# Reading the interface of a minibinder against an Imm-5-like domain

The surface this binder covered, on an Imm-5-like domain-containing protein, was mostly helical and ran from the target's N-terminal helix across a cluster of histidines to a flank bearing arginines. The 72-residue minibinder lay against it mainly with its helices 3 and 4. Every structure and outcome here came from a computed prediction, and none from an experiment.

Target sequence: MDEITFELSTNTKQRDLLRWAMDCAYHVLTFYEEEYPNDKRPRAAIEAGGKWLNNEITVSEARSLAFKAHAAAREAKNEQAIFVARSAGHTAATVHVKTHAVHAANYALRVFDYSEKEKEKERIWQYERLLKIIKKTID

Starting binder: MSPELERALRALGGNEASFRAALRELVRALKRARSAAERHRILLRFFDEVDRTGDDPERFYDEIDRLAREAQ

In the starting model, binder helix 3 stretched from the target's Phe6 past His103 to Arg86, while helix 4 covered the target's Phe67, Val97 and His100. Each round made substitutions in the parent sequence, meaning the best design up to that point, and was compared with it.

## Helix 4 and the middle of helix 3

Round 1 combined D48S and E58M, and the variant's predicted affinity was lower than that of the parent sequence. Binder Asp48 had rested against the target's His103, and binder Glu58 against its Phe67. The variant could not be placed reliably, so there were no new contacts to read. Methionine might seem a natural partner for a phenyl ring, but the pair also removed negative charge facing an arginine-rich surface. Either substitution could have been responsible.

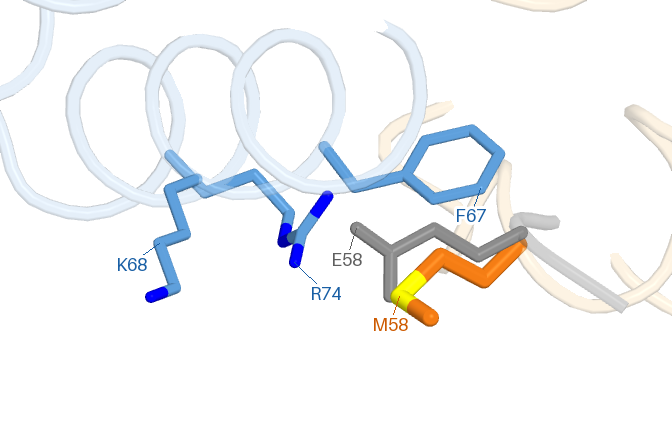
E58M near the target's Phe67, Lys68 and Arg74, with the old side chain in gray, the new one in orange and target residues in blue. The close-ups each come from a single predicted structure, whose polar contacts are dashed; the text goes by what most predictions agree on, which may be fewer bonds.

With D48P and D65E in round 2, affinity was expected to decrease sharply, and no dependable binding mode emerged. Proline in mid-helix lacks the backbone NH needed for helical hydrogen bonding, which made it an obvious suspect. Binder Asp65, however, had touched the target's Val97 and hydrogen-bonded to its His100, and the extra methylene of glutamate may have overshot that partner.

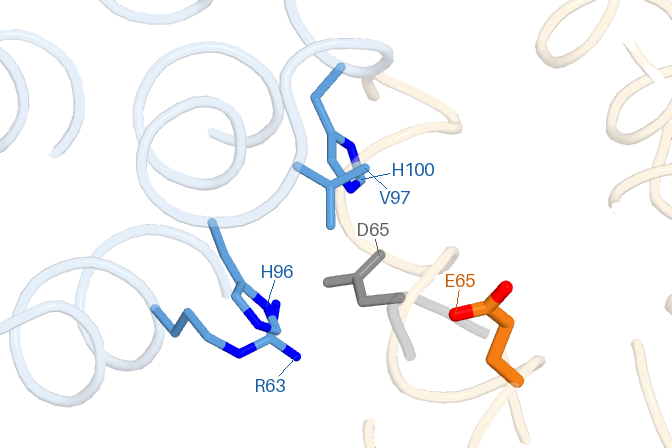
D65E with the target's Arg63, His96, Val97 and His100, the variant laid onto the earlier design's pose.

Round 3 tested A68E alone, and the prediction was a decline from the parent sequence. Binder Ala68 had only grazed the target's Val97, and the variant's position on the target was uncertain. A long, charged side chain was probably a poor fit so close to a nonpolar methyl-bearing residue, even though the alanine had contributed little contact.

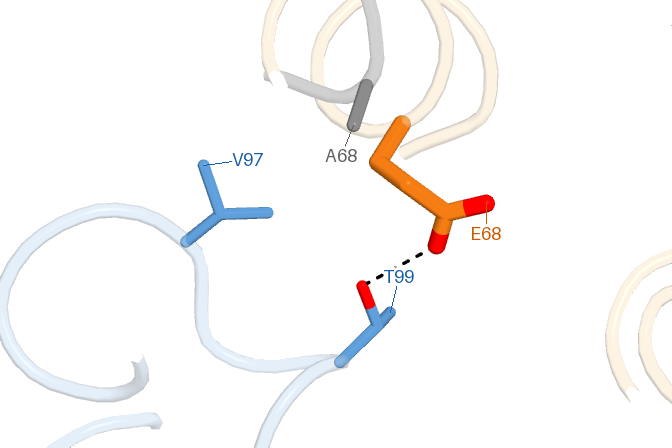
A68E beside the target's Val97 and Thr99.

Round 4 paired D48Y with A68L, which was modelled as harmful to binding. Tyrosine replaced the small acid next to the target's His103, and leucine offered more nonpolar surface toward its Val97, yet no trustworthy complex formed. This was compatible with limited room at binder position 68, although the tyrosine could equally have caused the loss. The starting design remained the parent sequence.

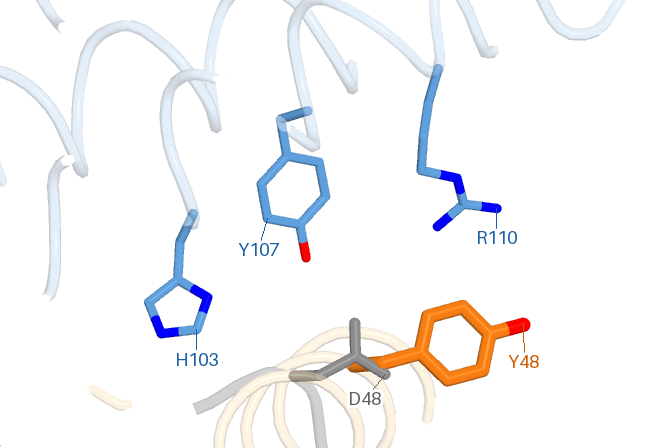
D48Y with the target's His103, Tyr107 and Arg110.

## The target's N-terminal helix

In round 5, the A37W variant appeared to have higher predicted affinity than the parent sequence. Binder Ala37 had made only glancing contact with the target's Phe6, Glu7 and Thr10, whereas the tryptophan lay against its Asp2, Glu3 and Phe6. A broad indole can cover both an aromatic ring and the aliphatic parts of acidic side chains, which likely suited this patch.

The binder also shifted. Its Ala36 reached the target's Phe6, its Leu43 met His103 and its Leu44 met Asn106. In exchange, binder His40 left the target's Thr10, and binder Arg41 gave up both Phe6 and a salt bridge to Glu3. The predicted gain may therefore have owed something to the whole reseating. A37W was carried forward.

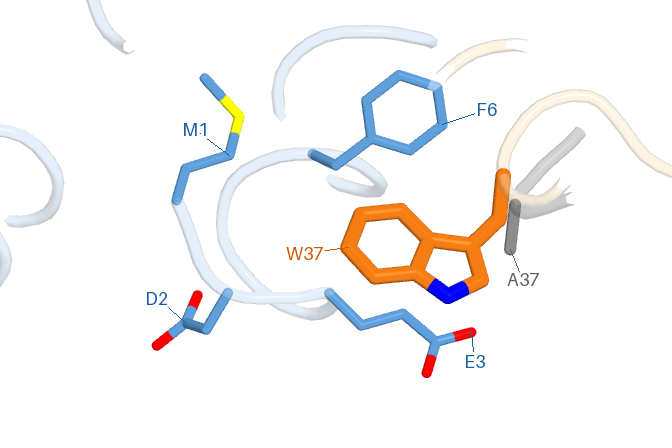
A37W with the target's Met1, Asp2, Glu3 and Phe6, the old binder laid onto the new pose.

Round 6 brought W37K, F47T and Y61Q, and the model expected affinity to fall. Binder Lys37 formed salt bridges with the target's Glu3 and Glu7 and still touched Phe6. Binder Thr47 kept the target's His103 but lost His90. Binder Tyr61 had been nestled among the target's His70, His90 and His100, hydrogen-bonding to the first two, while glutamine instead touched Phe67 and bonded to His100. The binder moved again and lost the contacts that its Ala36, Leu43 and Leu44 had gained. The new ion pairs apparently did not make up for the loss of so much aromatic surface. The tryptophan stayed in the parent sequence.

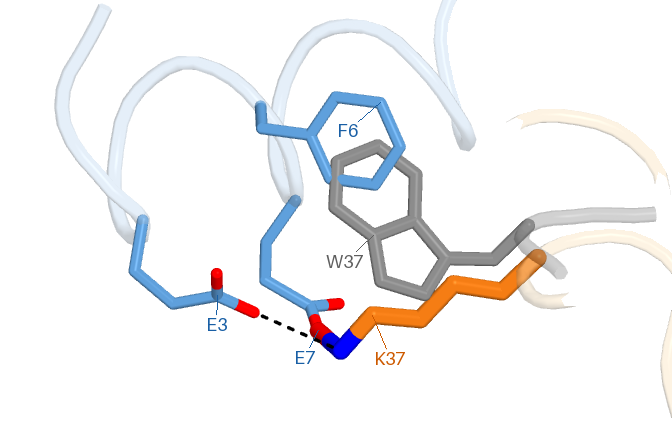
W37K with the target's Glu3, Phe6 and Glu7, the old binder laid onto the new pose.

For W37R with Y61D in round 7, the computed verdict was a decline from the parent sequence. Like lysine, binder Arg37 paired with the target's Glu3 and Glu7 and touched Phe6. Binder Asp61 left the target's His70 and His90 for His96, Val97 and His100. As the pose shifted, binder Ala36 came off the target's Phe6 and binder His40 came off Val102. Charge complementarity again looked attractive without paying off, though both rounds also removed binder Tyr61, so position 37 could not take all the blame.

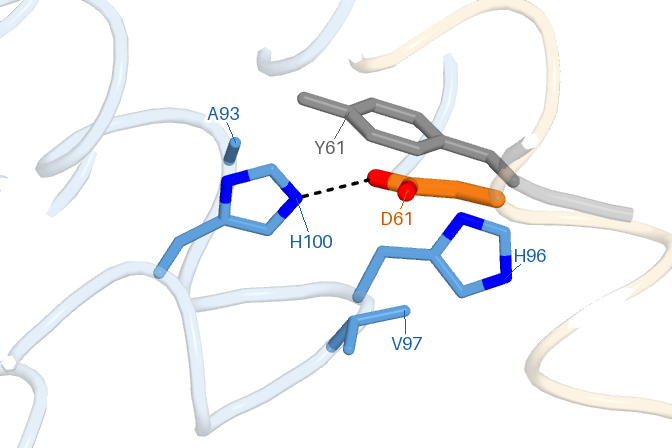
Y61D with the target's Ala93, His96, Val97 and His100, the old binder laid onto the new pose.

Round 8 introduced A36M, W37Y and E58L, a set predicted to be very harmful to binding. The variant had no reliable placement. Methionine may have crowded the spot where binder Ala36 met the target's Phe6, and tyrosine offered a smaller ring than tryptophan. Leucine also removed the salt bridges that binder Glu58 made in this parent to the target's Arg74 and Arg86. These effects could not be separated.

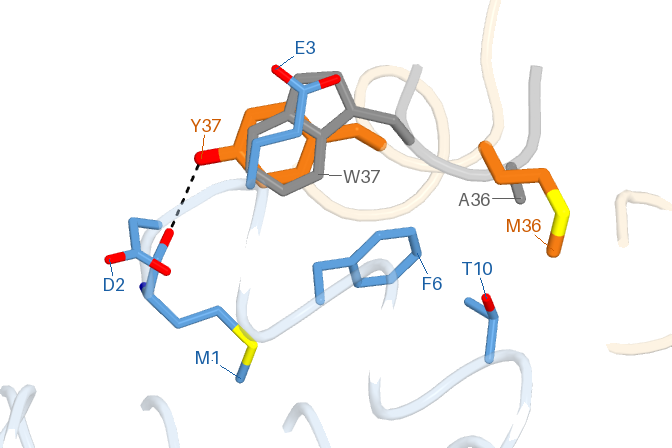
W37Y and A36M with the target's Met1, Asp2, Glu3, Phe6 and Thr10.

## The polar positions along both helices

Round 9 made D48E, E58K and A68S, and affinity came out higher in the prediction than for the parent sequence. Binder Asp48 had by now been paired with the target's Arg110. Glutamate preserved that salt bridge and added contact with the target's Tyr107, plausibly because of its longer reach. Binder Lys58 kept only the target's Phe67, giving up His70 and the bridges to Arg74 and Arg86, so those bridges were evidently dispensable here. Binder Ser68 stayed small and just brushed the target's Thr99.

Elsewhere, binder Leu44 gained the target's His103, binder Phe47 gained His100, and binder Asp51 gained a backbone hydrogen bond to Arg86, while some other packing was lost. No single substitution could be credited, and all three entered the parent sequence.

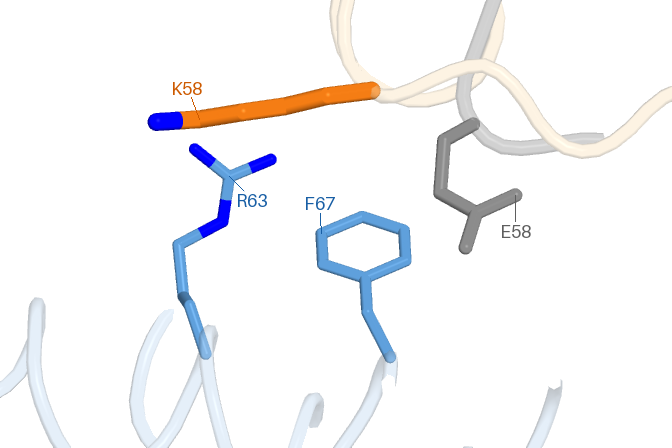
E58K with the target's Arg63 and Phe67, the old binder laid onto the new pose.

Given E48W and D65F in round 10, affinity would probably decrease steeply, according to a model that found no convincing way to seat the variant. Binder Glu48 had paired with the target's Arg110, and binder Asp65 had hydrogen-bonded to its His100 while touching Val97. Neither aromatic could stand in for a carboxylate, and both added bulk. The benefit of tryptophan at binder position 37 did not appear to extend to these polar sites.

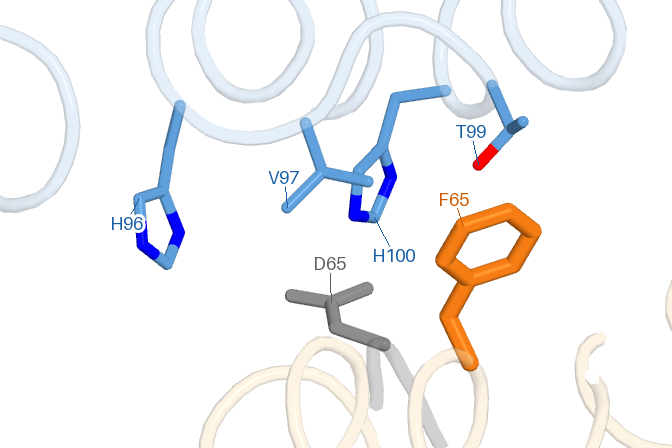
D65F with the target's His96, Val97, Thr99 and His100, the variant laid onto the earlier design's pose.

Round 11 joined L44R to D56V, and the predicted result was an improvement over the parent sequence. Binder Leu44 had touched the target's His103 and Asn106, and arginine retained only Asn106. In the binder's loop, Asp56 had skimmed the target's Arg74, while valine made no consistent contact. These local changes did not explain the gain.

It may have come from adjustments elsewhere. Binder Trp37 reached the target's Met1, and new hydrogen bonds linked binder His40 to the target's Asn106 and binder Asp65 to its His96, although binder Tyr61 came away from His90 and His100. Both substitutions were kept.

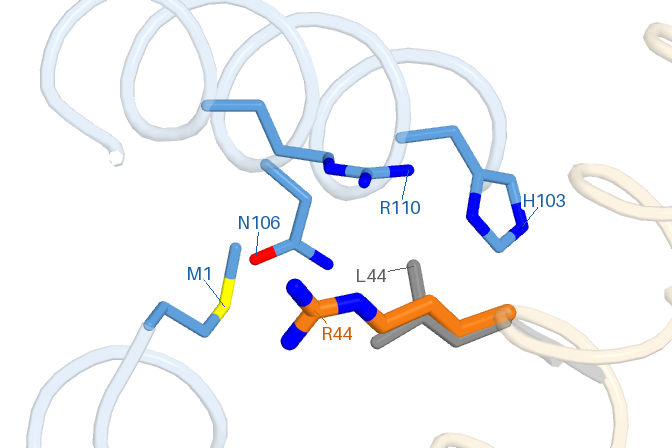
L44R with the target's Met1, His103, Asn106 and Arg110.

In round 12, E48Y, K58M and Q72M together were computed to be severely harmful to binding, leaving no credible pose. Binder Glu48 had engaged the target's Tyr107 and Arg110, Lys58 its Phe67, and Gln72 its Thr99. All three replacements were less polar. The loss fitted the earlier ones that followed removing the acid at binder position 48 or putting a hydrophobic residue at 58, without distinguishing between them.

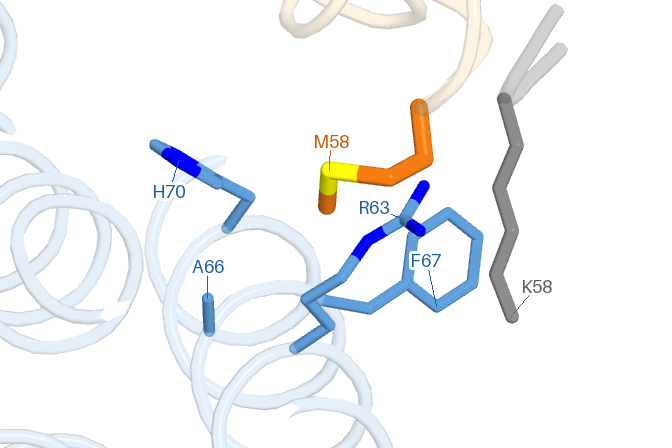
K58M with the target's Arg63, Ala66, Phe67 and His70.

## Helix 3 across the histidine cluster

Round 13 tried F47S with D51S, and the variant's predicted affinity was far below that of the parent sequence. Binder Phe47 had sat against the target's His90, His100 and His103. One helical turn away, binder Asp51 had formed a salt bridge and a backbone hydrogen bond with the target's Arg86, plus hydrogen bonds to its His90 and Tyr107. Serine was probably too small to replace the ring or sustain that network, and the variant could not be docked with any certainty.

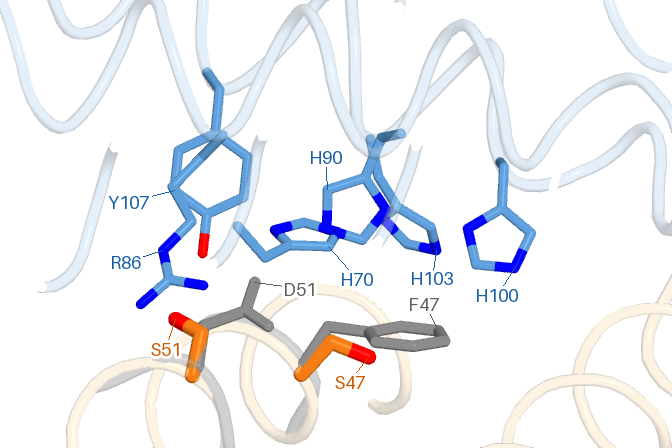
D51S and F47S with the target's His70, Arg86, His90, His100, His103 and Tyr107, the variant laid onto the earlier design's pose.

With L43I alone in round 14, affinity was expected to drop. Leucine and isoleucine each made only marginal contact with the target's His103, so the contacts offered no explanation. One possibility was that beta-branched isoleucine fitted less comfortably in the binder's own helix.

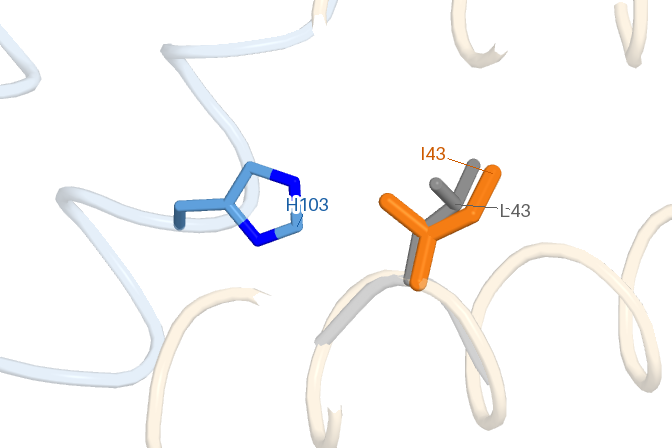
L43I beside the target's His103.

Round 15 tested D51N by itself, and the prediction was a large decline from the parent sequence, with no reliable complex. Asparagine is nearly the same size as aspartate and still forms hydrogen bonds, but it is neutral and turns an acceptor into a donor. This was strong evidence that the model depended on the carboxylate of binder Asp51, set among the target's Arg86, His90 and Tyr107.

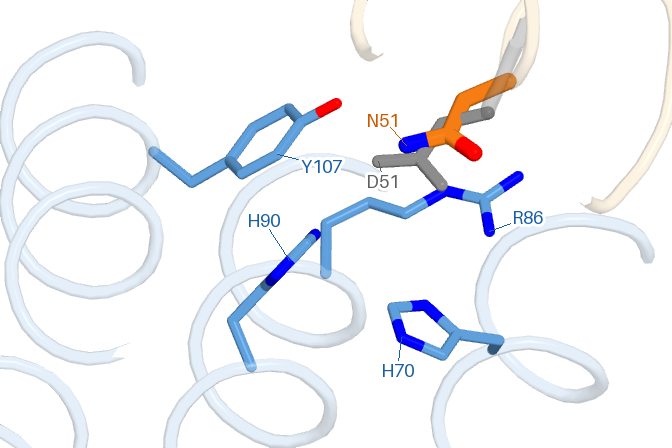
D51N with the target's His70, Arg86, His90 and Tyr107.

Round 16 combined E48F, D51N and Y61F, which the model judged very harmful to binding. The binder lost the acids that had paired with the target's Arg110 and Arg86, along with the hydroxyl of its Tyr61, whose side chain had rested on the target's Phe67. Again no pose could be trusted. Since D51N alone had produced a large loss, this showed only that the phenylalanines did not rescue it.

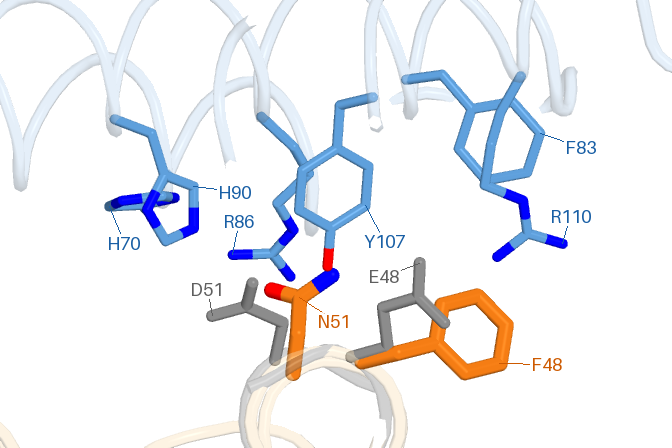
D51N and E48F with the target's His70, Phe83, Arg86, His90, Tyr107 and Arg110.

In round 17, the variant with R44H, F47L and E48M seemed much weaker in predicted affinity than the parent sequence. Binder His44 traded the target's Asn106 for His103 and Tyr107, hydrogen-bonding to the former. Binder Leu47 held only the target's His100, losing His90 and His103. Binder Met48 moved to the target's Arg86 and His90, with no bridge to Arg110, and binder His40 lost its hydrogen bond to Asn106. The new contacts probably could not offset the missing ring and charge.

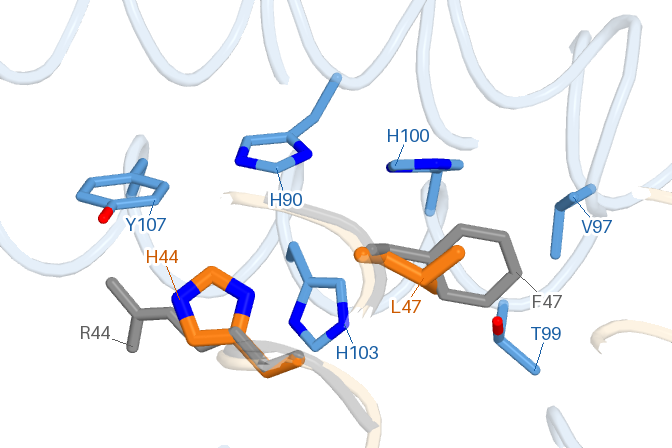
R44H and F47L with the target's His90, Val97, Thr99, His100, His103 and Tyr107, the old binder laid onto the new pose.

## The interface as a whole

The best design was the one from round 11, carrying A37W, L44R, D48E, D56V, E58K and A68S. It was predicted to bind far better than the starting design, and its interface was modelled with confidence.

Final binder: MSPELERALRALGGNEASFRAALRELVRALKRARSAWERHRILRRFFEEVDRTGDVPKRFYDEIDRLSREAQ

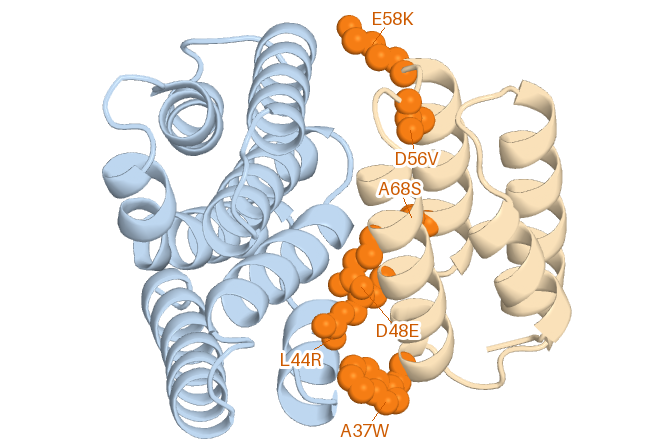
The whole final complex, with the target in pale blue, the binder in pale orange and side chains that differ from the start as orange spheres.

The predictions favored a binder with a large aromatic at one end of helix 3 and a carboxylate at the other. Single substitutions supported both: Trp37 over the target's N-terminal residues and Phe6, and Asp51 against its Arg86, His90 and Tyr107. Between them, with evidence only from combined substitutions, they favored Phe47 on the target's histidine cluster and an acid at 48 facing its Arg110. Binder His40 and Arg44 met the target's Asn106 in the best model.

On helix 4, the preferred design placed Lys58 and Tyr61 on the target's Phe67, Asp62 against its Arg63, and a short acid, Asp65, by its His96 and His100. Binder position 68 did best when small, and leucine was preferred to isoleucine at 43. Above all, the predictions argued against neutralizing binder Asp51 or placing glutamate at 68. More tentatively, they disfavored shrinking Phe47, exchanging Trp37 for salt bridges, and putting hydrophobic or aromatic side chains at binder positions 48, 58 and 65.